Q: What is the target, and where is its site?

A: It is a protein containing an ArsR-type helix-turn-helix domain. The site spans helices, strands and loops, mixing charged and nonpolar side chains.

Q: Here is the target sequence: MSTATVTHTSALSRVGNALSDDTRTGILLALRNGPARPSELARQLDVSKQVMSNQLACLRGCGLVTSIPEGRNVWYSLADPRLGHVLGELLELVVTIDPTCCSPDGCTCS

And the starting 79-residue minibinder: GLEAIARRLNEIEYILEVKGEPREAARLIDELEDRIEELVEAGEIPEGSEYVRRLFRFEDRARALYQREWRRNNGPEYQ

Where do the outcomes come from?

A: Effects on binding are predicted from modelled interfaces, so neither structures nor outcomes are measured.

Q: The first design puts histidine in place of Tyr66, in binder helix 3. How does it stack up against the start?

A: The start, our baseline, cannot be placed reliably on the target, so the tyrosine's contacts are unknown. Histidine is predicted to fall behind. Its placement is uncertain too, leaving no contacts to explain why.

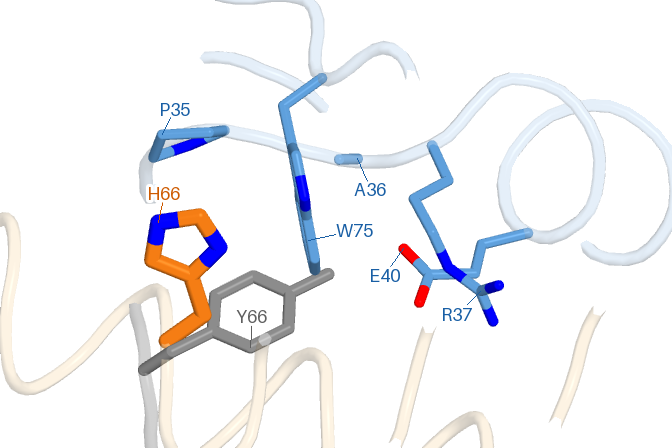
Histidine (orange) in place of Tyr66 (gray), with target residues including Pro35 and Trp75 (blue). Only one of the repeated predictions is pictured each time, with dashes for its possible hydrogen bonds; the text follows the consensus of the predictions, so the two can differ.

Q: Is leucine in place of Tyr66 harmful or helpful?

A: Harmful, the prediction suggests. The binding geometry remains unresolved, and tyrosine stays.

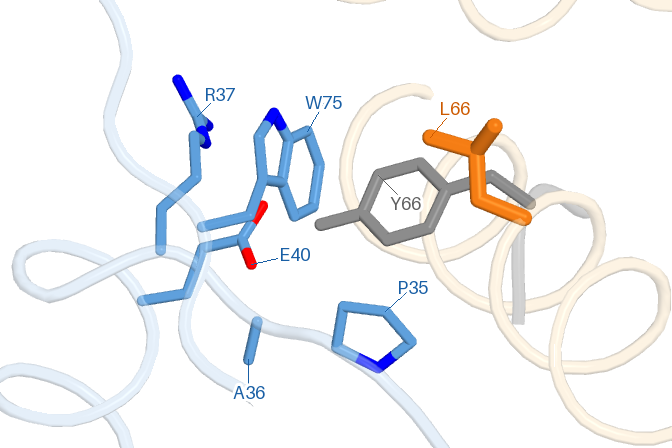
Leucine in place of Tyr66, with target Pro35, Arg37 and Trp75.

Q: How does phenylalanine in place of Tyr66 affect affinity?

A: No discernible effect is predicted, so the baseline stands. Phenylalanine rests against target Pro35, Ile68, Glu70 and Trp75. Given the histidine and leucine results, the six-membered aromatic ring may matter more than the hydroxyl.

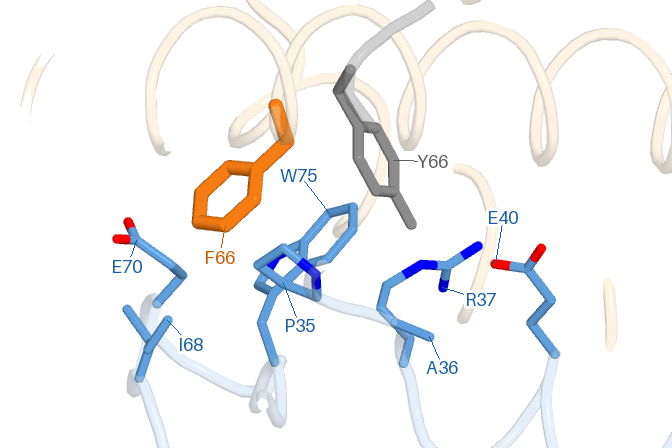
Phenylalanine in place of Tyr66, with target Pro35, Ile68, Glu70 and Trp75.

Q: Does glutamine in place of Arg27, in binder helix 2, improve binding?

A: The arginine has no dependable contacts to compare, but yes, predicted binding goes up. Glutamine only grazes target Arg72 and Asn73, so the benefit may come from removing a positive charge near that target arginine. This becomes the baseline.

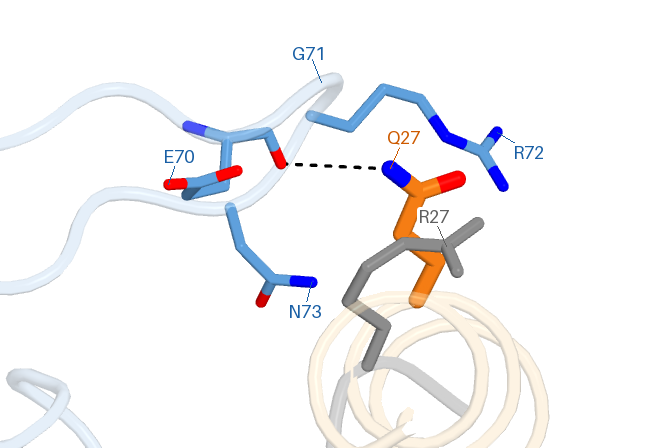
Glutamine in place of Arg27, with target Glu70, Arg72 and Asn73.

Q: Does asparagine in place of Asp60, in binder helix 3, weaken or strengthen the association?

A: The aspartate forms a salt bridge with target Arg43. The substitution is predicted to do neither, and is not kept. Asparagine just brushes Arg43, suggesting the bridge is dispensable.

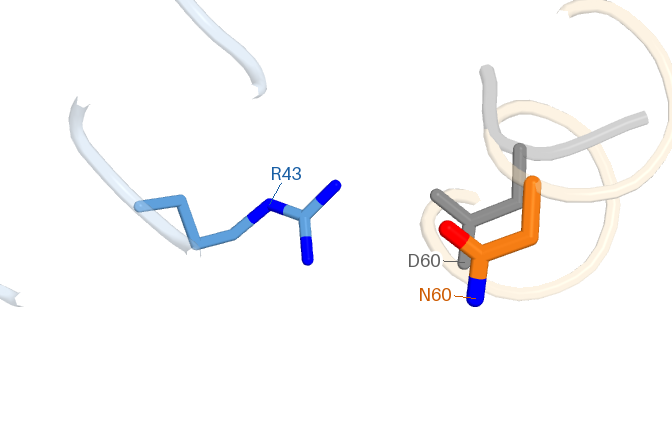
Asparagine in place of Asp60, with target Arg43.

Q: Tighter or looser with leucine in place of that same Asp60?

A: Looser, by prediction, and the binder's position becomes uncertain. Since neutral asparagine is tolerated, lost polarity is a likelier cause than lost charge. Aspartate stays.

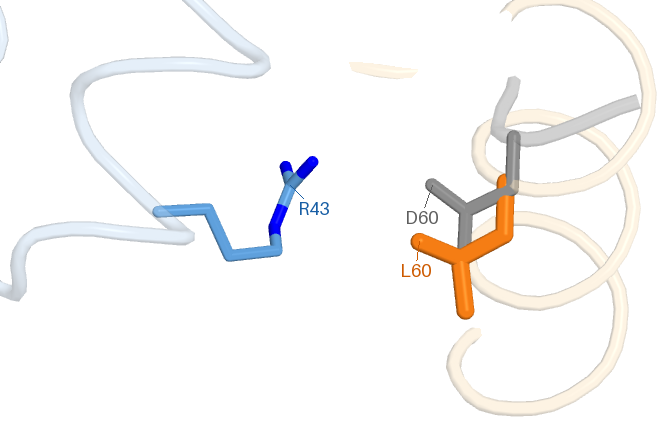
Leucine in place of Asp60, with target Arg43.

Q: How does valine in place of Arg63, in binder helix 3, compare with the baseline?

A: The arginine lies against target Ala36, Glu40 and Trp75, forming a salt bridge with Glu40. Valine is predicted to come out far ahead, and is carried forward.

It gives up the bridge but touches the same residues, plus target Arg37. Binder Asp30 and the Gln27 backbone gain hydrogen bonds to target Asn73, while binder Glu59 meets target Ser39 and escapes repulsion from target Glu40. A compact nonpolar side chain probably lets both helices seat better.

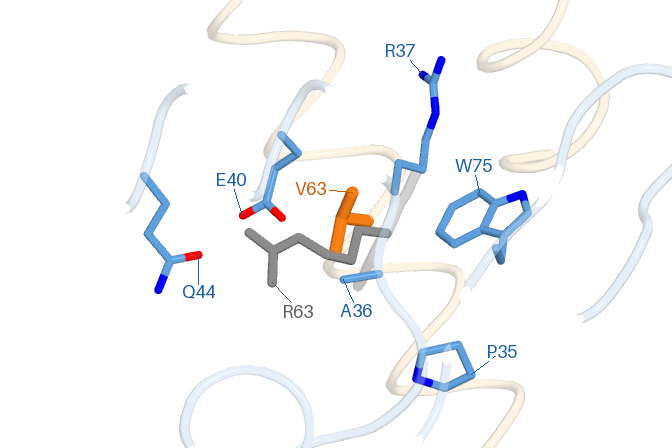
Valine in place of Arg63, with target Ala36, Arg37, Glu40 and Trp75.

Q: Does histidine in place of Arg23, in binder helix 2, help or harm?

A: The arginine leans on target Glu70 in a salt bridge. The substitution is predicted to do great harm, leaving no reliable placement. Histidine, shorter and mostly neutral, probably cannot sustain that pairing.

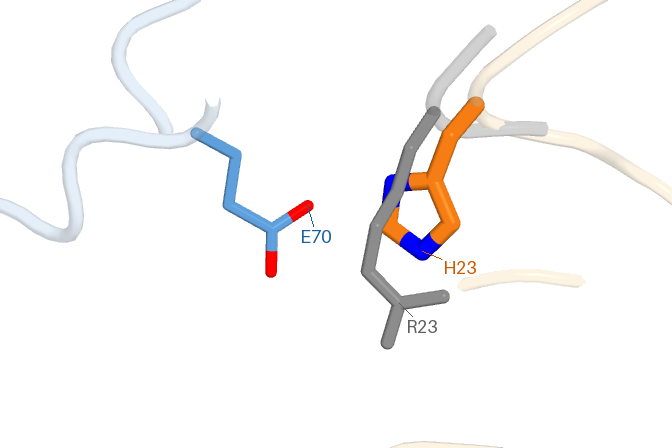
Histidine in place of Arg23, with target Glu70.

Q: What happens to affinity with tyrosine in place of Ala26, in binder helix 2?

A: The alanine sits against target Arg37. Computed affinity decreases sharply. Tyrosine touches target Arg37 and Trp75 and hydrogen-bonds to target Glu40, but other contacts go: binder Gln27's backbone bond to target Asn73, binder Glu59's bridge to target Arg37, and binder Val63's contact with target Ala36. The bulky ring seems to disturb the surrounding fit, so alanine stays.

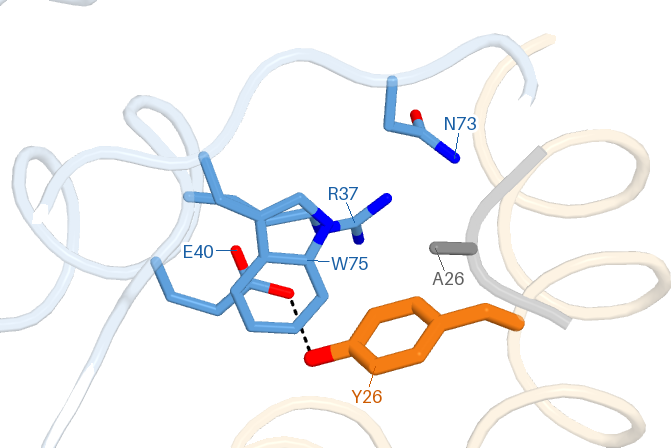
Tyrosine in place of Ala26, with target Arg37, Glu40, Asn73 and Trp75.

Q: Is binding better with glutamate in place of Ile29, also in helix 2?

A: The isoleucine makes only glancing contact with target Arg37. No, predicted binding is far worse, with no trustworthy arrangement of the complex. Although an acid could pair with arginine, the isoleucine may be needed for the binder's own packing.

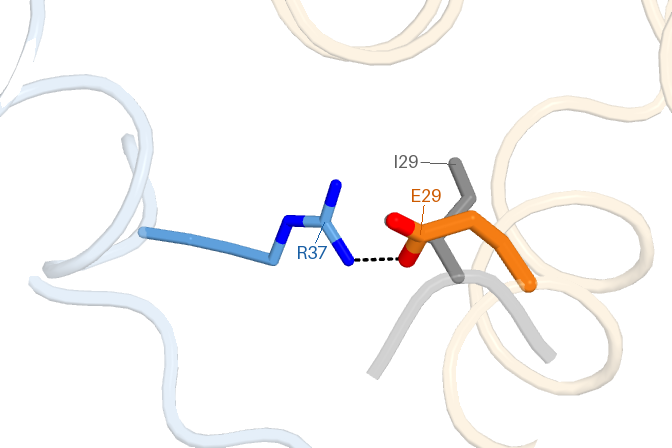
Glutamate in place of Ile29, with target Arg37.

Q: Does glutamine in place of Arg71, in binder helix 3, strengthen or weaken the association?

A: The arginine rests on target Asn33 and hydrogen-bonds to its backbone. Neither effect is predicted, so arginine stays. Glutamine preserves the hydrogen bond, which may be enough, despite losing the packing there and binder Tyr78's contact with target Pro81.

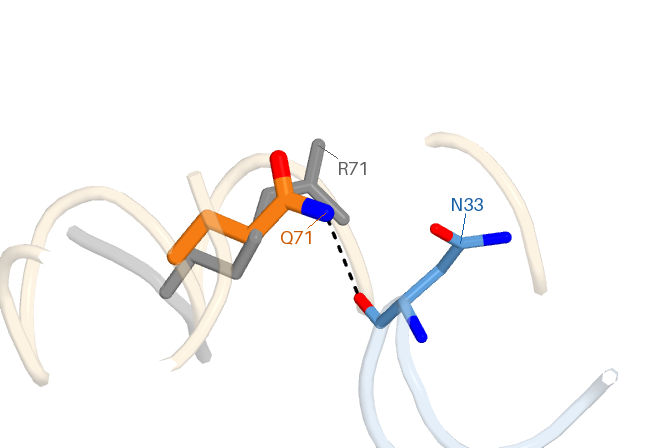
Glutamine in place of Arg71, with target Asn33.

Q: Tighter or looser with tryptophan in place of Glu31, in binder helix 2?

A: The glutamate skims target Arg72. Neither, really, in the prediction. Tryptophan also hardly reaches Arg72, so its bulk apparently adds little, though binder Ala26 gains a backbone hydrogen bond to target Arg37. The baseline is unchanged.

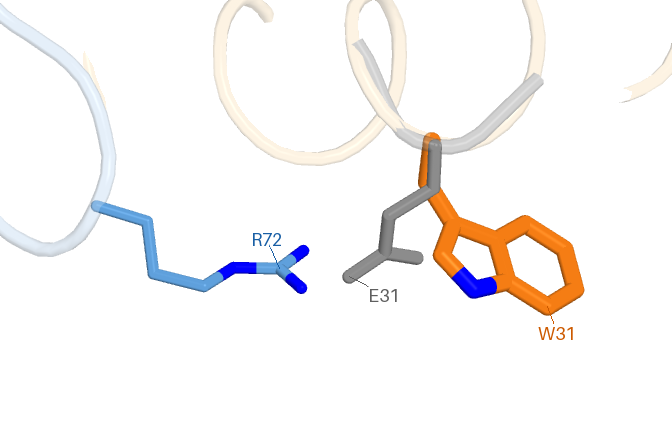
Tryptophan in place of Glu31, with target Arg72.

Q: Where does alanine in place of Asp30, in binder helix 2, stand against the baseline?

A: The aspartate forms a salt bridge with target Arg37 and a hydrogen bond with target Asn73. Alanine is predicted to be ahead, and joins the baseline.

It nestles against target Arg72 and Asn73. Binder Glu33 now bridges to target Arg37, binder Glu31 settles against target Arg72, and binder Ala26 shifts from target Arg37 to Trp75. Hydrogen bonds from binder Gln27's backbone to target Asn73 and from binder Tyr66 to target Glu70 disappear. A small side chain plausibly permits a closer fit while a neighbour takes over the charge pairing.

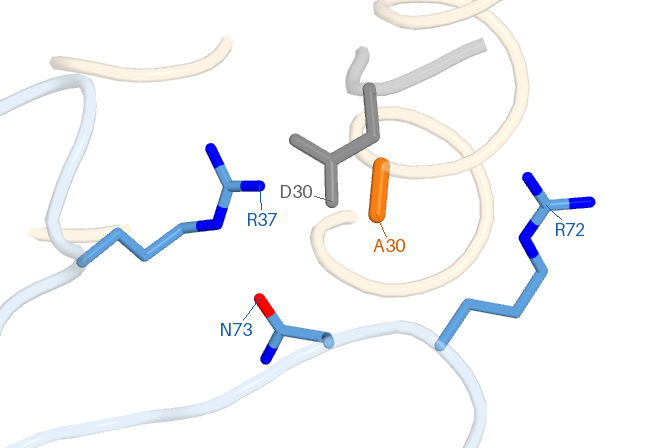
Alanine in place of Asp30, with target Arg37, Arg72 and Asn73.

Q: Is arginine in place of binder Ile29 helpful or harmful?

A: The isoleucine still only grazes target Arg37. Very harmful, according to the prediction. Arginine brings positive charge near target Arg37 and Arg43, and the binder loses both the Glu33 bridge and the Ala30 contacts just described. Repulsion probably contributes, but glutamate also fares badly, suggesting this position prefers a nonpolar residue.

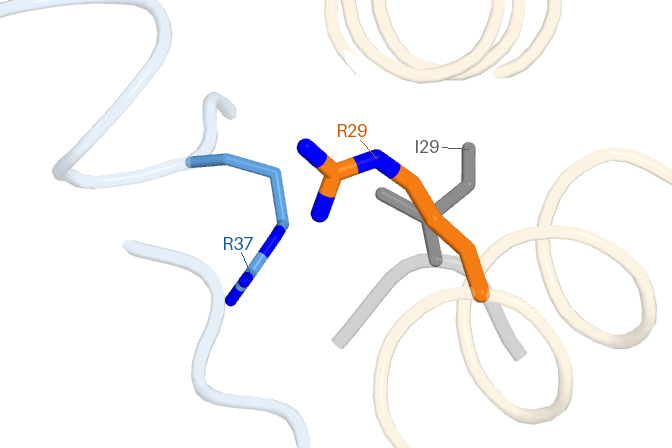
Arginine in place of Ile29, with target Arg37.

Q: What is the effect on affinity of methionine in place of Glu59, in binder helix 3?

A: The glutamate lies against target Arg37, Ser39 and Glu40, with salt bridges to Arg37 and Arg43 and hydrogen bonds to Ser39 and the Glu40 backbone. Predicted affinity decreases, so glutamate stays.

Methionine touches target Arg37, Glu40 and Trp75 but lacks those polar links, the likely cost. Among other shifts, binder Glu33 loses its hydrogen bond to target Ser39 and approaches the like charge of target Glu40.

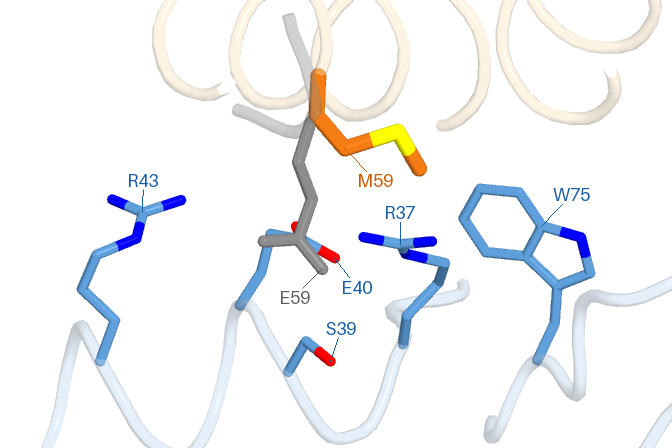
Methionine in place of Glu59, with target Arg37, Ser39, Glu40, Arg43 and Trp75.

Q: On this baseline, does leucine in place of binder Tyr66 improve binding?

A: The tyrosine now lies against target Pro35 and Trp75. No, modelled binding is much worse. Leucine keeps only Trp75, and binder Ala30 loses contact with target Asn73. A broad ring is probably needed to reach the proline as well.

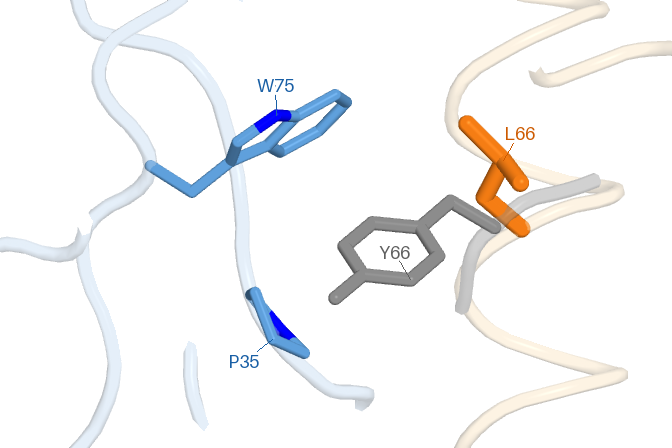
Leucine in place of Tyr66, with target Pro35 and Trp75.

Q: Which design is best overall?

A: The one with glutamine in place of Arg27, alanine in place of Asp30 and valine in place of Arg63. It is predicted to bind far better than the start, with a confidently modelled interface.

Its sequence is: GLEAIARRLNEIEYILEVKGEPREAAQLIAELEDRIEELVEAGEIPEGSEYVRRLFRFEDRAVALYQREWRRNNGPEYQ

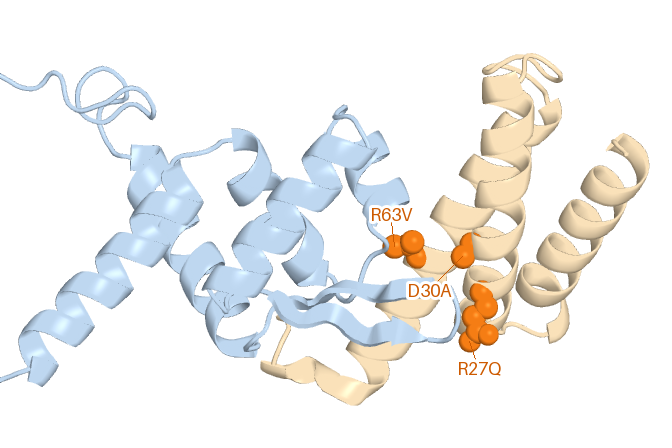
The final complex, with the target pale blue, the binder pale orange and the substituted side chains as orange spheres.

Q: What does this target want from a binder?

A: The predictions favor a nonpolar centre with complementary charges around it. On the binder, that means compact Val63 against target Ala36 and Trp75, a tyrosine-like ring at 66 spanning target Pro35 and Trp75, and small residues at 26 and 30. Around these, they favor an acid at binder position 59 for target Arg37 and Arg43, arginine at 23 for target Glu70, neutral glutamine at 27 and a polar residue at 60.

They disfavor bulk at binder position 26, either charge at 29, arginine at 27 or 63, and leucine at 60 or 66. Salt bridges from positions 30 and 63 appear worth giving up for a better fit.